The target is a DUF2442 domain-containing protein from Pseudomonadota.

Target sequence: MVAVKVLEGYRLWVRFDDGVEGEVDMGQLVHSPAAGVFAALVDQDIFAKAYVEHGAVTWPGELDLAPDAMHDEIKQNGIWVLR

Starting antibody Fv, numbered sequentially along each chain: VH: QVQLPESGPRLVKPSETLSLTCSVSGEPVISIFNAWTWIRQHPGKGLEWIGNILYPNRVWYSPSLKTRLTISIDTSKNQFYLRLNSATAADTAVYYCARELFGRGWRDKTRSGIDVWGQGTTVTVSS VL: DIVMTQSPLSLPVTPGEPASISCRSSQSLVFIYGQNMFDWYLQKPGQSPQLLIYLASNRASGVPDRFSGSGSGTYFTLKISRVEAEDVGVYYCMQLLEVPFTFGQGTKVEIK

In silico complex, binder last:
Amino acid sequence: MVAVKVLEGYRLWVRFDDGVEGEVDMGQLVHSPAAGVFAALVDQDIFAKAYVEHGAVTWPGELDLAPDAMHDEIKQNGIWVLR
Amino acid sequence: QVQLPESGPRLVKPSETLSLTCSVSGEPVISIFNAWTWIRQHPGKGLEWIGNILYPNRVWYSPSLKTRLTISIDTSKNQFYLRLNSATAADTAVYYCARELFGRGWRDKTRSGIDVWGQGTTVTVSS
Amino acid sequence: DIVMTQSPLSLPVTPGEPASISCRSSQSLVFIYGQNMFDWYLQKPGQSPQLLIYLASNRASGVPDRFSGSGSGTYFTLKISRVEAEDVGVYYCMQLLEVPFTFGQGTKVEIK
């Protein structure tokens, strides 16, 4: 993964080094009782701090998303909706 | 090592508020990696999840208790609390405070579940 | 509410023999990354509950390797390869997917 951009509504745009790009929708995840550490991202100031580290979308505190799962979902569907 | 002793009155009269304190030692009560949880066990029965609180102020309550229940944190005392209004005999139980530990996402796949429990405190609601 | 149903509710055992406990949920417990939001707990006599297995199959720190968890979706199993006297108590499954988080009824394991 080479780029991430924060969008409104708990969404991200991402691009991988093979040219695959698309969106990630985290709105359902961050509001879930099972969200665990991702519950902190409901604060939009924290969510906006997304960056790329070691090829993965990452937030401060080493909170991250699975880059392989993200790539496969975006390649197939153009979007990964986390629910 | 994290420890979670419960404290509070052991006898509560019907209609009064059941109030318990969990004192957190060994780590800060403020953490994005934990949920602080209350669980109770009625005499001779199984376990019942009551609710939890997550940083910064996300609370989840059991729907059956929600209208009477408050869970809160005091960062200066490193404690979290249970308040259950309008107590009845059905609230007689052993009450546990507990920690649910989260993983940090993909890089840290370890998640320990509810890995630390207090010793439990018996609360009796009786005239 | 997600109902968690344990079987058996009572399990007399002889030390050295294997034991198995099952738990079924009224709906799938699969969450993101394919994780099953499902744990096993043991409450020994006179003690607080303790975590045995988290995310269906992972042993908690300090839990002996004679304990193993398996299953996915709606059906989960806890196995003890050789029961020891210290393993007596009530075993609870738990789901952590939807509020209220719920436990099974408990399985009482005791020496016969």

All structures and binding outcomes here are computed predictions, not measurements.

How does a variant with heavy-chain G103I and R104V and light-chain F31W stack up on predicted binding against the template, the best design so far? Far behind it, so the starting design stays. In the template, heavy-chain G103 grazes target V37, heavy-chain R104 hydrogen-bonds to the backbone of target G61 and D64, and light-chain F31 rests on target L29, A34 and R83. The variant has no reliable pose. Branched side chains may cramp the CDR-H3 loop, but the three changes cannot be judged separately.

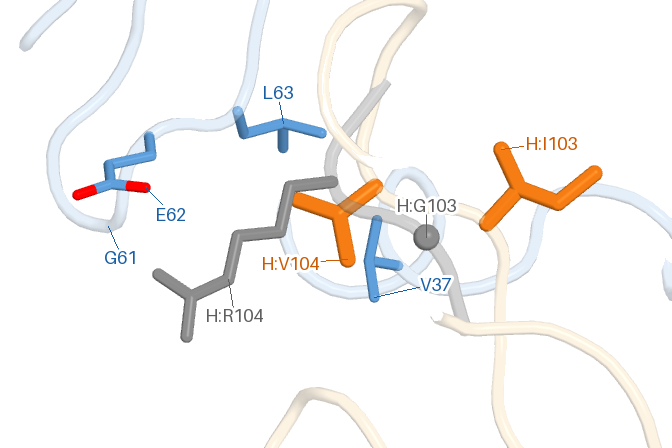
Heavy-chain R104V and G103I near target V37, G61, E62 and L63, with old side chains gray, new ones orange and target residues blue. The close-ups each come from a single predicted structure, whose polar contacts are dashed; the description keeps to bonds found in a majority of the models.

Hypothetically, would heavy-chain W106Y and R107A make predicted binding worse or better? Neither, and the template stays. The tyrosine still lies against target L65 and A66, but lacks the tryptophan's hydrogen bonds to D64 and its contact with P67. Alanine gives up the arginine's salt bridges to target E53 and D64. Light-chain F31 adds a contact with target A35, though that hardly explains why such losses cost so little.

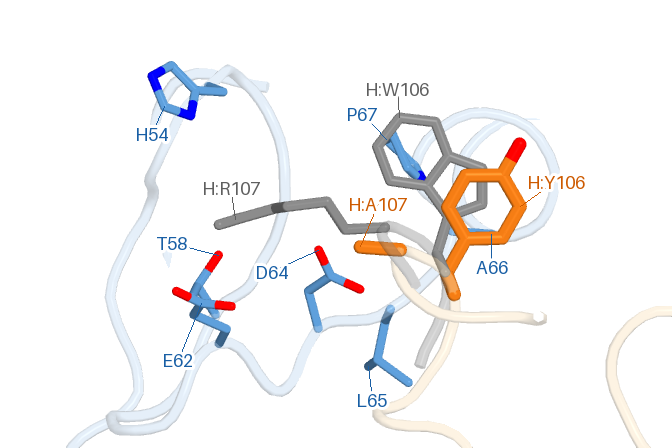
Heavy-chain W106Y and R107A with target H54, T58, E62 and D64 to P67.

Is a variant with heavy-chain N57D and W106P predicted to bind less or more avidly than the template? Much less avidly, with no dependable pose. Heavy-chain N57 has no stable contact to lose, whereas W106 covers target D64 to P67 and bonds to D64 through its backbone. Proline lacks both a broad ring and a backbone NH, making it the likelier cause, although the added negative charge may also count.

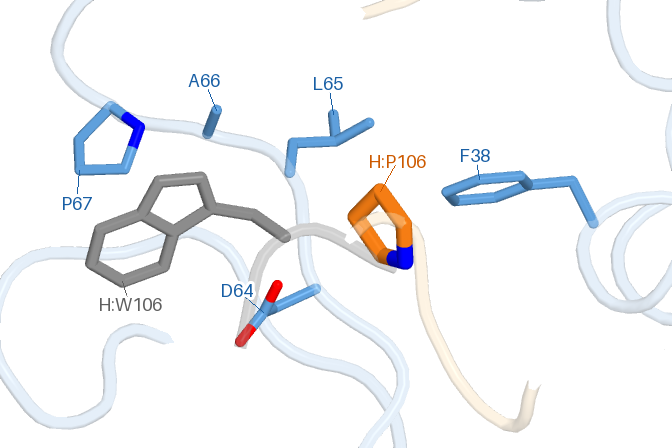
Heavy-chain W106P with target F38 and D64 to P67.

Is the predicted effect of heavy-chain F33Y and D108Y on affinity positive, negative or null? Positive, and this variant becomes the template. At heavy-chain 33 in CDR-H1, the ring stays on target V37 and now also reaches G61, hydrogen-bonding to its backbone. At heavy-chain 108, an aspartate with no steady contact gives way to a tyrosine lying against target E62, and heavy-chain R104 gains a salt bridge to that glutamate. Removing a negative charge near an acidic patch plausibly helps, but the credit belongs to the pair.

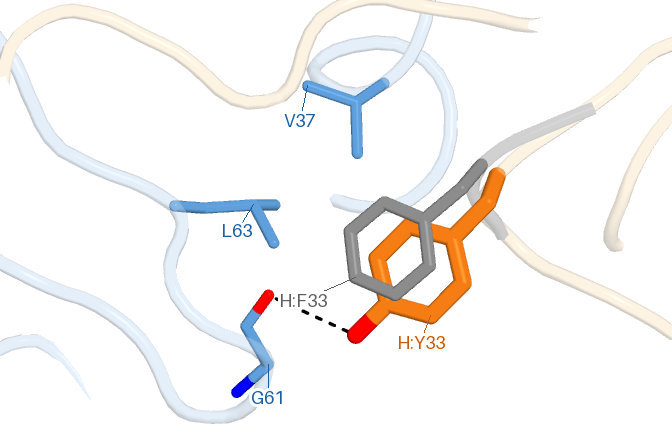
Heavy-chain F33Y with target V37, G61 and L63.

Do heavy-chain Y108K and light-chain Y33I and L97K compromise predicted binding? Yes, severely, and no trustworthy pose emerges. In the template, heavy-chain Y108 leans on target E62, and light-chain L97 only brushes P33 and A34. Light-chain Y33, in CDR-L1, lies against target A66 and W80 and hydrogen-bonds to the A66 backbone. Isoleucine offers neither its ring nor its hydroxyl, which may account for part of the drop.

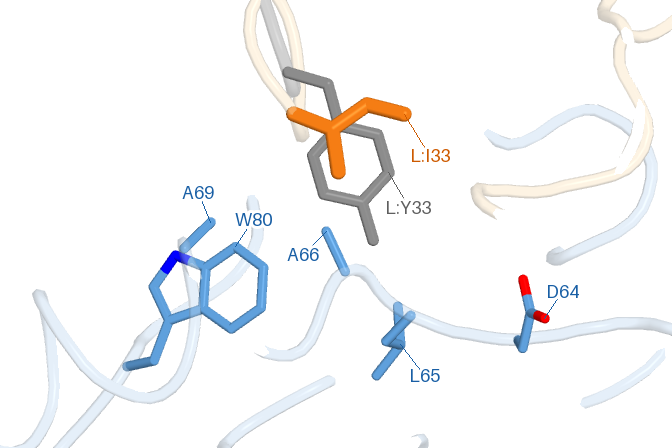
Light-chain Y33I with target D64, L65, A66, A69 and W80.

How does a variant with heavy-chain I32S and Y55D compare with the template on predicted binding? It falls far behind. Serine loses the isoleucine's contact with target A40 and merely skims V37. In CDR-H2, heavy-chain Y55 covers target A40 and I46 and hydrogen-bonds to D43, while aspartate makes no lasting contact and may be repelled by D43. Light-chain I32 also leaves target L29. Stripping nonpolar cover from the target seems to outweigh the new contacts at its F38 and A39.

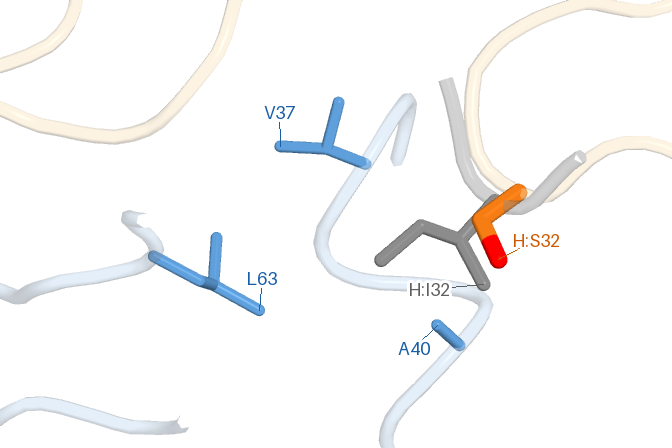
Heavy-chain I32S with target V37, A40 and L63.

Would heavy-chain Y55F, W60R and Y108K make the modelled binding worse or better? Much worse, and the pose becomes uncertain. Phenylalanine cannot form the hydrogen bond that heavy-chain Y55 makes to target D43. The other changes replace rings resting on target S32, P33 and E62 with flexible, charged side chains. Lysine might seem a natural partner for E62, yet both variants carrying it fare poorly, though neither tests it alone.

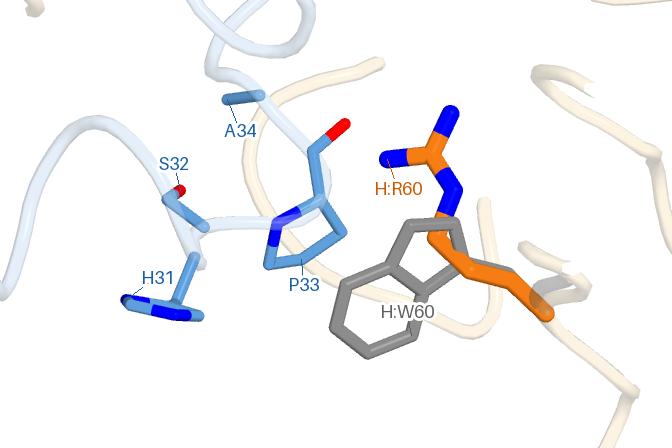
Heavy-chain W60R, with the variant laid onto the earlier design's pose, beside target H31 to A34.

Can you tell whether a variant with heavy-chain W60Y, F102S and G103S is predicted to bind less or more avidly? Far less avidly. Tyrosine keeps the tryptophan's contact with target P33 but not S32. Serine at heavy-chain 102 touches target G36 but no longer packs against V37, which position 103 still only grazes. Heavy-chain I32 loses target A40, and the salt bridge from heavy-chain R104 to target E62 disappears, despite gains elsewhere. Uncovering the hydrophobic V37 is a plausible cause.

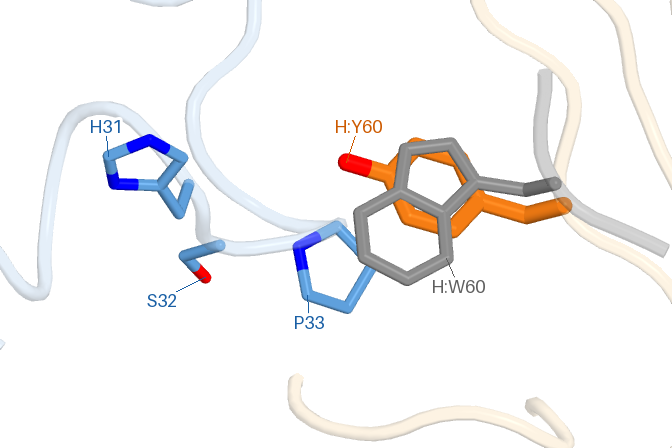
Heavy-chain W60Y with target H31, S32 and P33.

Is the expected effect of heavy-chain F102S, R107K and Y108F on affinity positive, negative or null? Strongly negative. Serine again gives up packing on target V37, though it gains a backbone hydrogen bond there. Lysine keeps contact with target D64 but loses the arginine's salt bridges to E53 and D64 and its hydrogen bonds to H54 and T58. Phenylalanine at heavy-chain 108 spreads across target E62 to D64, while heavy-chain R104 trades its E62 salt bridge for contacts around G36. Since alanine at heavy-chain 107 is tolerated in an earlier variant, suspicion falls more on the recurring F102S.

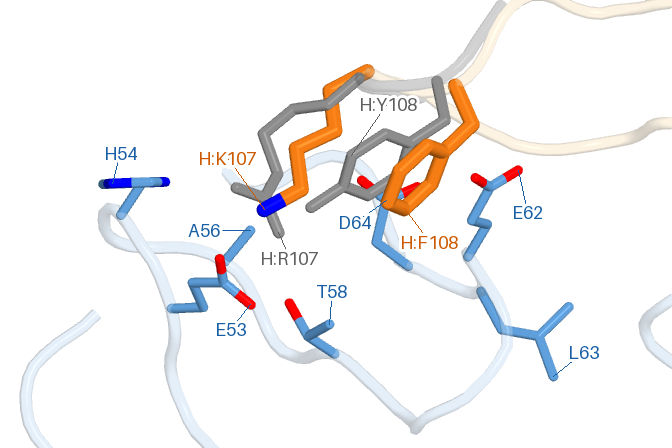
Heavy-chain R107K and Y108F with target E53, H54, A56, T58 and E62 to D64.

Do heavy-chain V59T and W60Y compromise predicted binding? No, they roughly match the template, which stays. Neither residue at heavy-chain 59 holds the target. Tyrosine at heavy-chain 60 remains on target P33 and exchanges contact with S32 for a hydrogen bond to the H31 backbone. This apparently even trade suggests that the serines drive the earlier loss seen with W60Y.

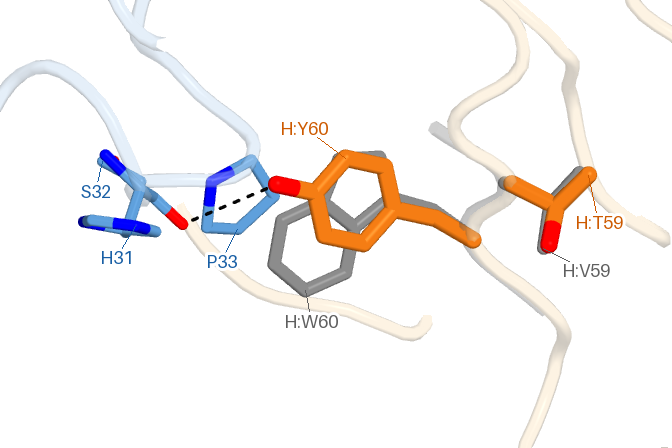
Heavy-chain W60Y and V59T with target H31, S32 and P33.

How does a variant with heavy-chain W60Y and K109P stack up on predicted binding? Roughly level, so it is not carried forward. The tyrosine again rests on target P33 and bonds to the H31 backbone. Heavy-chain 109 has no steady contact as lysine or proline, and this part of CDR-H3 seems to accept a stiffer backbone.

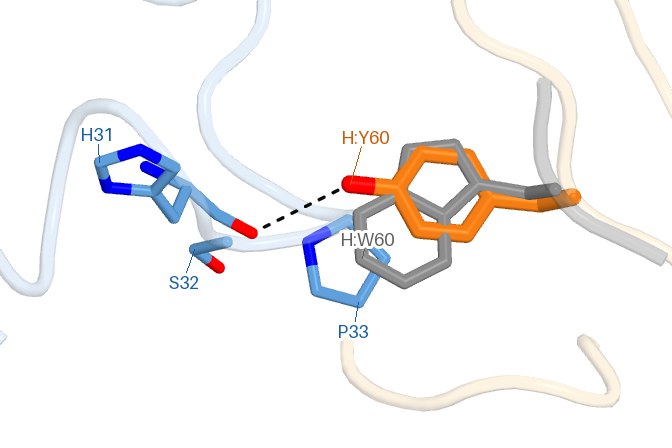
Heavy-chain W60Y beside target H31, S32 and P33.

Would light-chain L96N and L97G make predicted binding worse or better? Far worse, with no convincing pose. Both leucines only brush target A34, and the second also P33, so direct contacts do not explain the loss. They may instead support the shape of CDR-L3, which presents light-chain V99 and F101 to target P33.

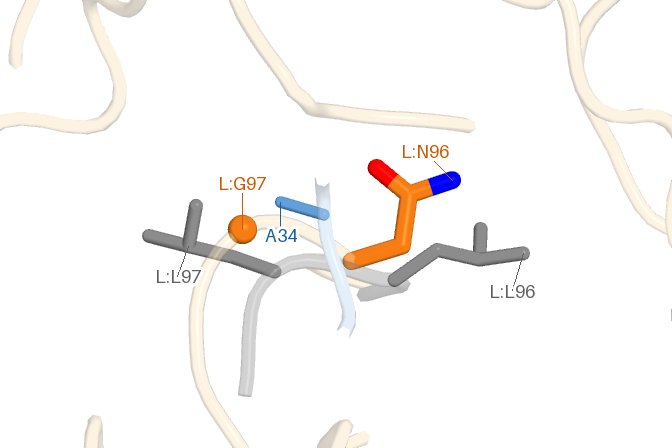
Light-chain L97G and L96N with target A34.

Is a variant with heavy-chain Y55V and F102Y and light-chain Y33L expected to bind less or more avidly? Much less avidly, and its placement is unreliable. Valine and leucine remove the rings that cover target A40, I46, A66 and W80, along with the hydroxyls available to D43 and the A66 backbone. F102Y adds a polar group near target G36 and V37. Any of these could hurt, but nonpolar character alone may not be enough to replace these tyrosines.

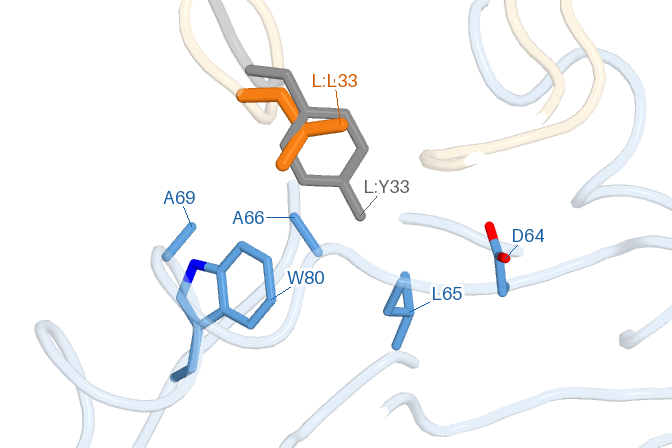
Light-chain Y33L with target D64, L65, A66, A69 and W80.

Is the computed effect of heavy-chain Y33A and light-chain E98I on affinity positive, negative or null? Sharply negative, without a credible pose. Alanine is too short to span target V37 and G61 as the tyrosine does, and has no hydroxyl for the G61 backbone. Light-chain E98 only skims target P33, so the missing tyrosine is the more evident explanation, though it is not isolated.

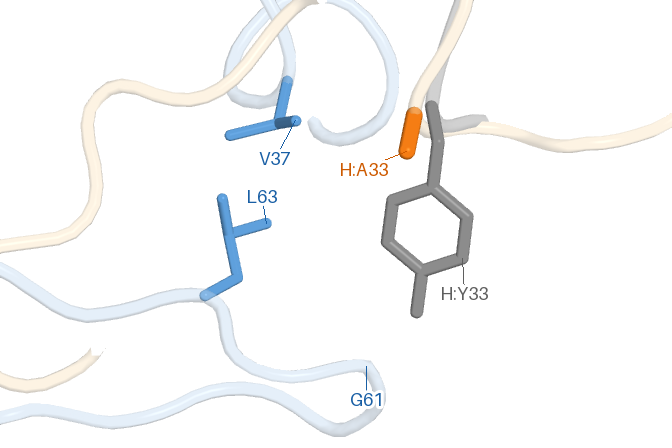
Heavy-chain Y33A with target V37, G61 and L63.

Do heavy-chain Y33D, G105F and Y108H compromise predicted binding? Yes, heavily. Aspartate loses target G61 and scarcely reaches V37, histidine only grazes E62, and heavy-chain I32 comes off target A40. Phenylalanine settles against target F38, which the glycine merely brushes, and light-chain I32 gains target L82 and R83. These additions apparently cannot make up for the tyrosines, and the new bulk may itself strain the loop.

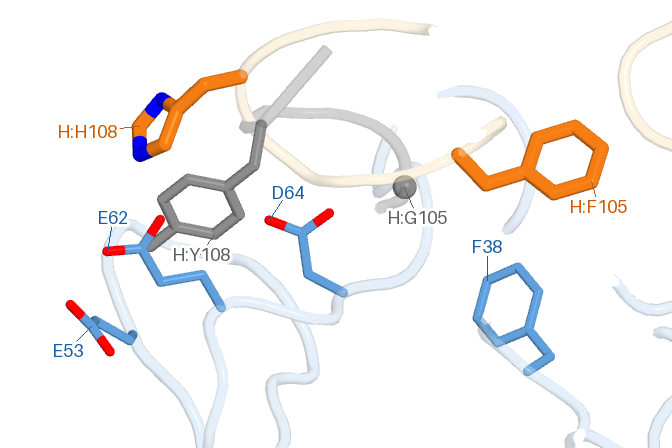
Heavy-chain G105F and Y108H with target F38, E53, E62 and D64.

Where does a variant with heavy-chain W60N and light-chain L97F stand against the template on predicted binding? Behind it. Asparagine hardly touches target P33, where the tryptophan covers both S32 and P33, and the new phenylalanine only brushes A34. Light-chain F101 also loses target P33, although heavy-chain R58 gains a hydrogen bond to the target's S32 backbone. Proline packs well against aromatic rings, so losing them probably matters.

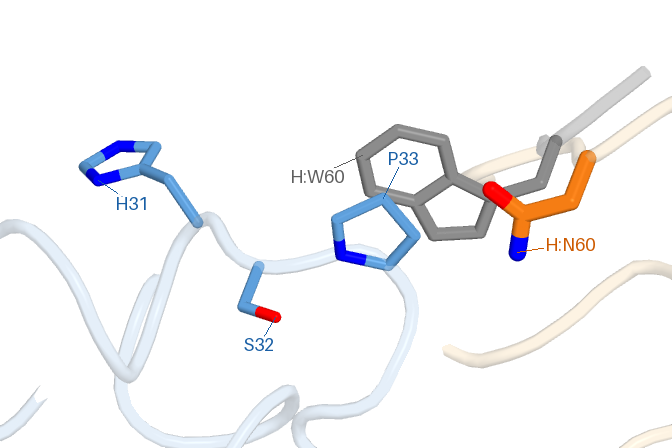
Heavy-chain W60N with target H31, S32 and P33.

Would heavy-chain I32Y and G103A and light-chain I32N make modelled binding worse or better? Much worse, leaving no well-defined pose. In the template, the heavy-chain isoleucine rests on target A40 and the light-chain one on L29. Tyrosine may be too large for the first site and asparagine too polar for the second. Every variant replacing heavy-chain G103, beside target V37, also fares poorly, though always with other changes present.

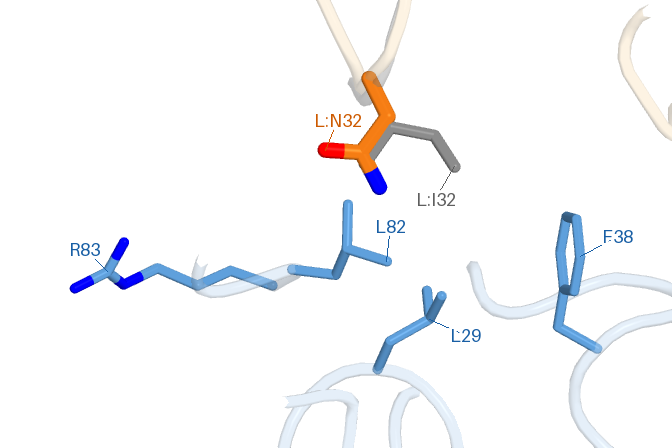
Light-chain I32N with target L29, F38, L82 and R83.

Is a variant with heavy-chain W60Y, W106Y and R111Q predicted to bind less or more avidly? More avidly, and it becomes the template. Heavy-chain Y60 again rests on target P33 and bonds to the H31 backbone. Heavy-chain Y106 keeps its backbone hydrogen bond to target D64 and its packing on A66 and P67, but sheds the tryptophan's packing on A56, D64 and L65. Heavy-chain 111 has no steady contact before or after. Each tyrosine appears earlier in level variants, and the contacts do not explain why this combination gains.

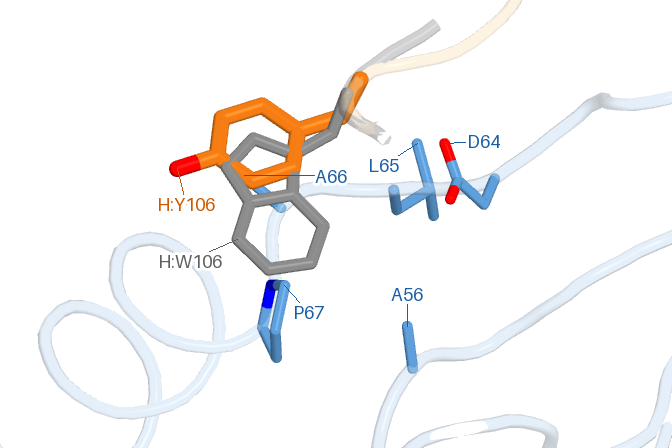
Heavy-chain W106Y with target A56 and D64 to P67.

This variant is the best overall. It carries heavy-chain F33Y, W60Y, W106Y, D108Y and R111Q, has a confidently modelled interface, and is predicted to bind far better than the starting design.

Final sequence: VH: QVQLPESGPRLVKPSETLSLTCSVSGEPVISIYNAWTWIRQHPGKGLEWIGNILYPNRVYYSPSLKTRLTISIDTSKNQFYLRLNSATAADTAVYYCARELFGRGYRYKTQSGIDVWGQGTTVTVSS VL: DIVMTQSPLSLPVTPGEPASISCRSSQSLVFIYGQNMFDWYLQKPGQSPQLLIYLASNRASGVPDRFSGSGSGTYFTLKISRVEAEDVGVYYCMQLLEVPFTFGQGTKVEIK

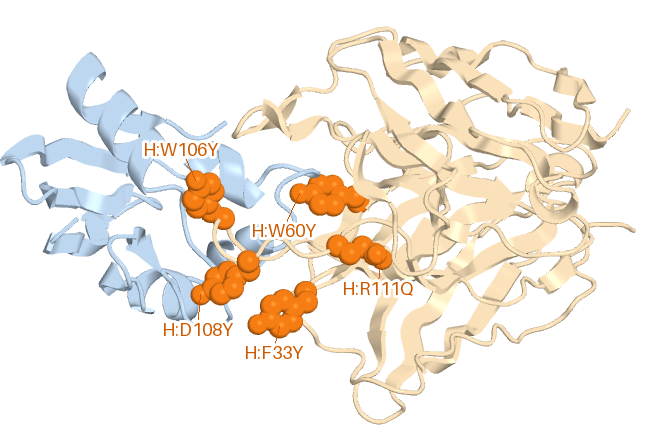
The whole final complex, with the target pale blue, the binder pale orange and side chains that differ from the start as orange spheres.

For this target, the predictions favor aromatic rings on nonpolar patches, especially tyrosines that can also form a hydrogen bond. Heavy-chain Y33 serves target V37 and G61, heavy-chain Y55 serves A40, I46 and D43, and light-chain Y33 serves A66 and W80. Tryptophan or tyrosine suits heavy-chain 60 over target P33 and heavy-chain 106 over A66 and P67. Nonpolar cover completes the surface: heavy-chain F102 on target V37, heavy-chain I32 on A40, light-chain F31 and I32 on L29, and light-chain V99 and F101 on P33.

Along the target's acidic E53, E62 and D64, the predictions favor tyrosine at heavy-chain 108 and arginines at 104 and 107, although the last appears replaceable. They argue against small or charged substitutes for the interface rings, proline at heavy-chain 106, extra bulk at heavy-chain G103 and G105, and replacement of light-chain L96 and L97. Because every variant combines changes, these preferences are inferences from the overall pattern.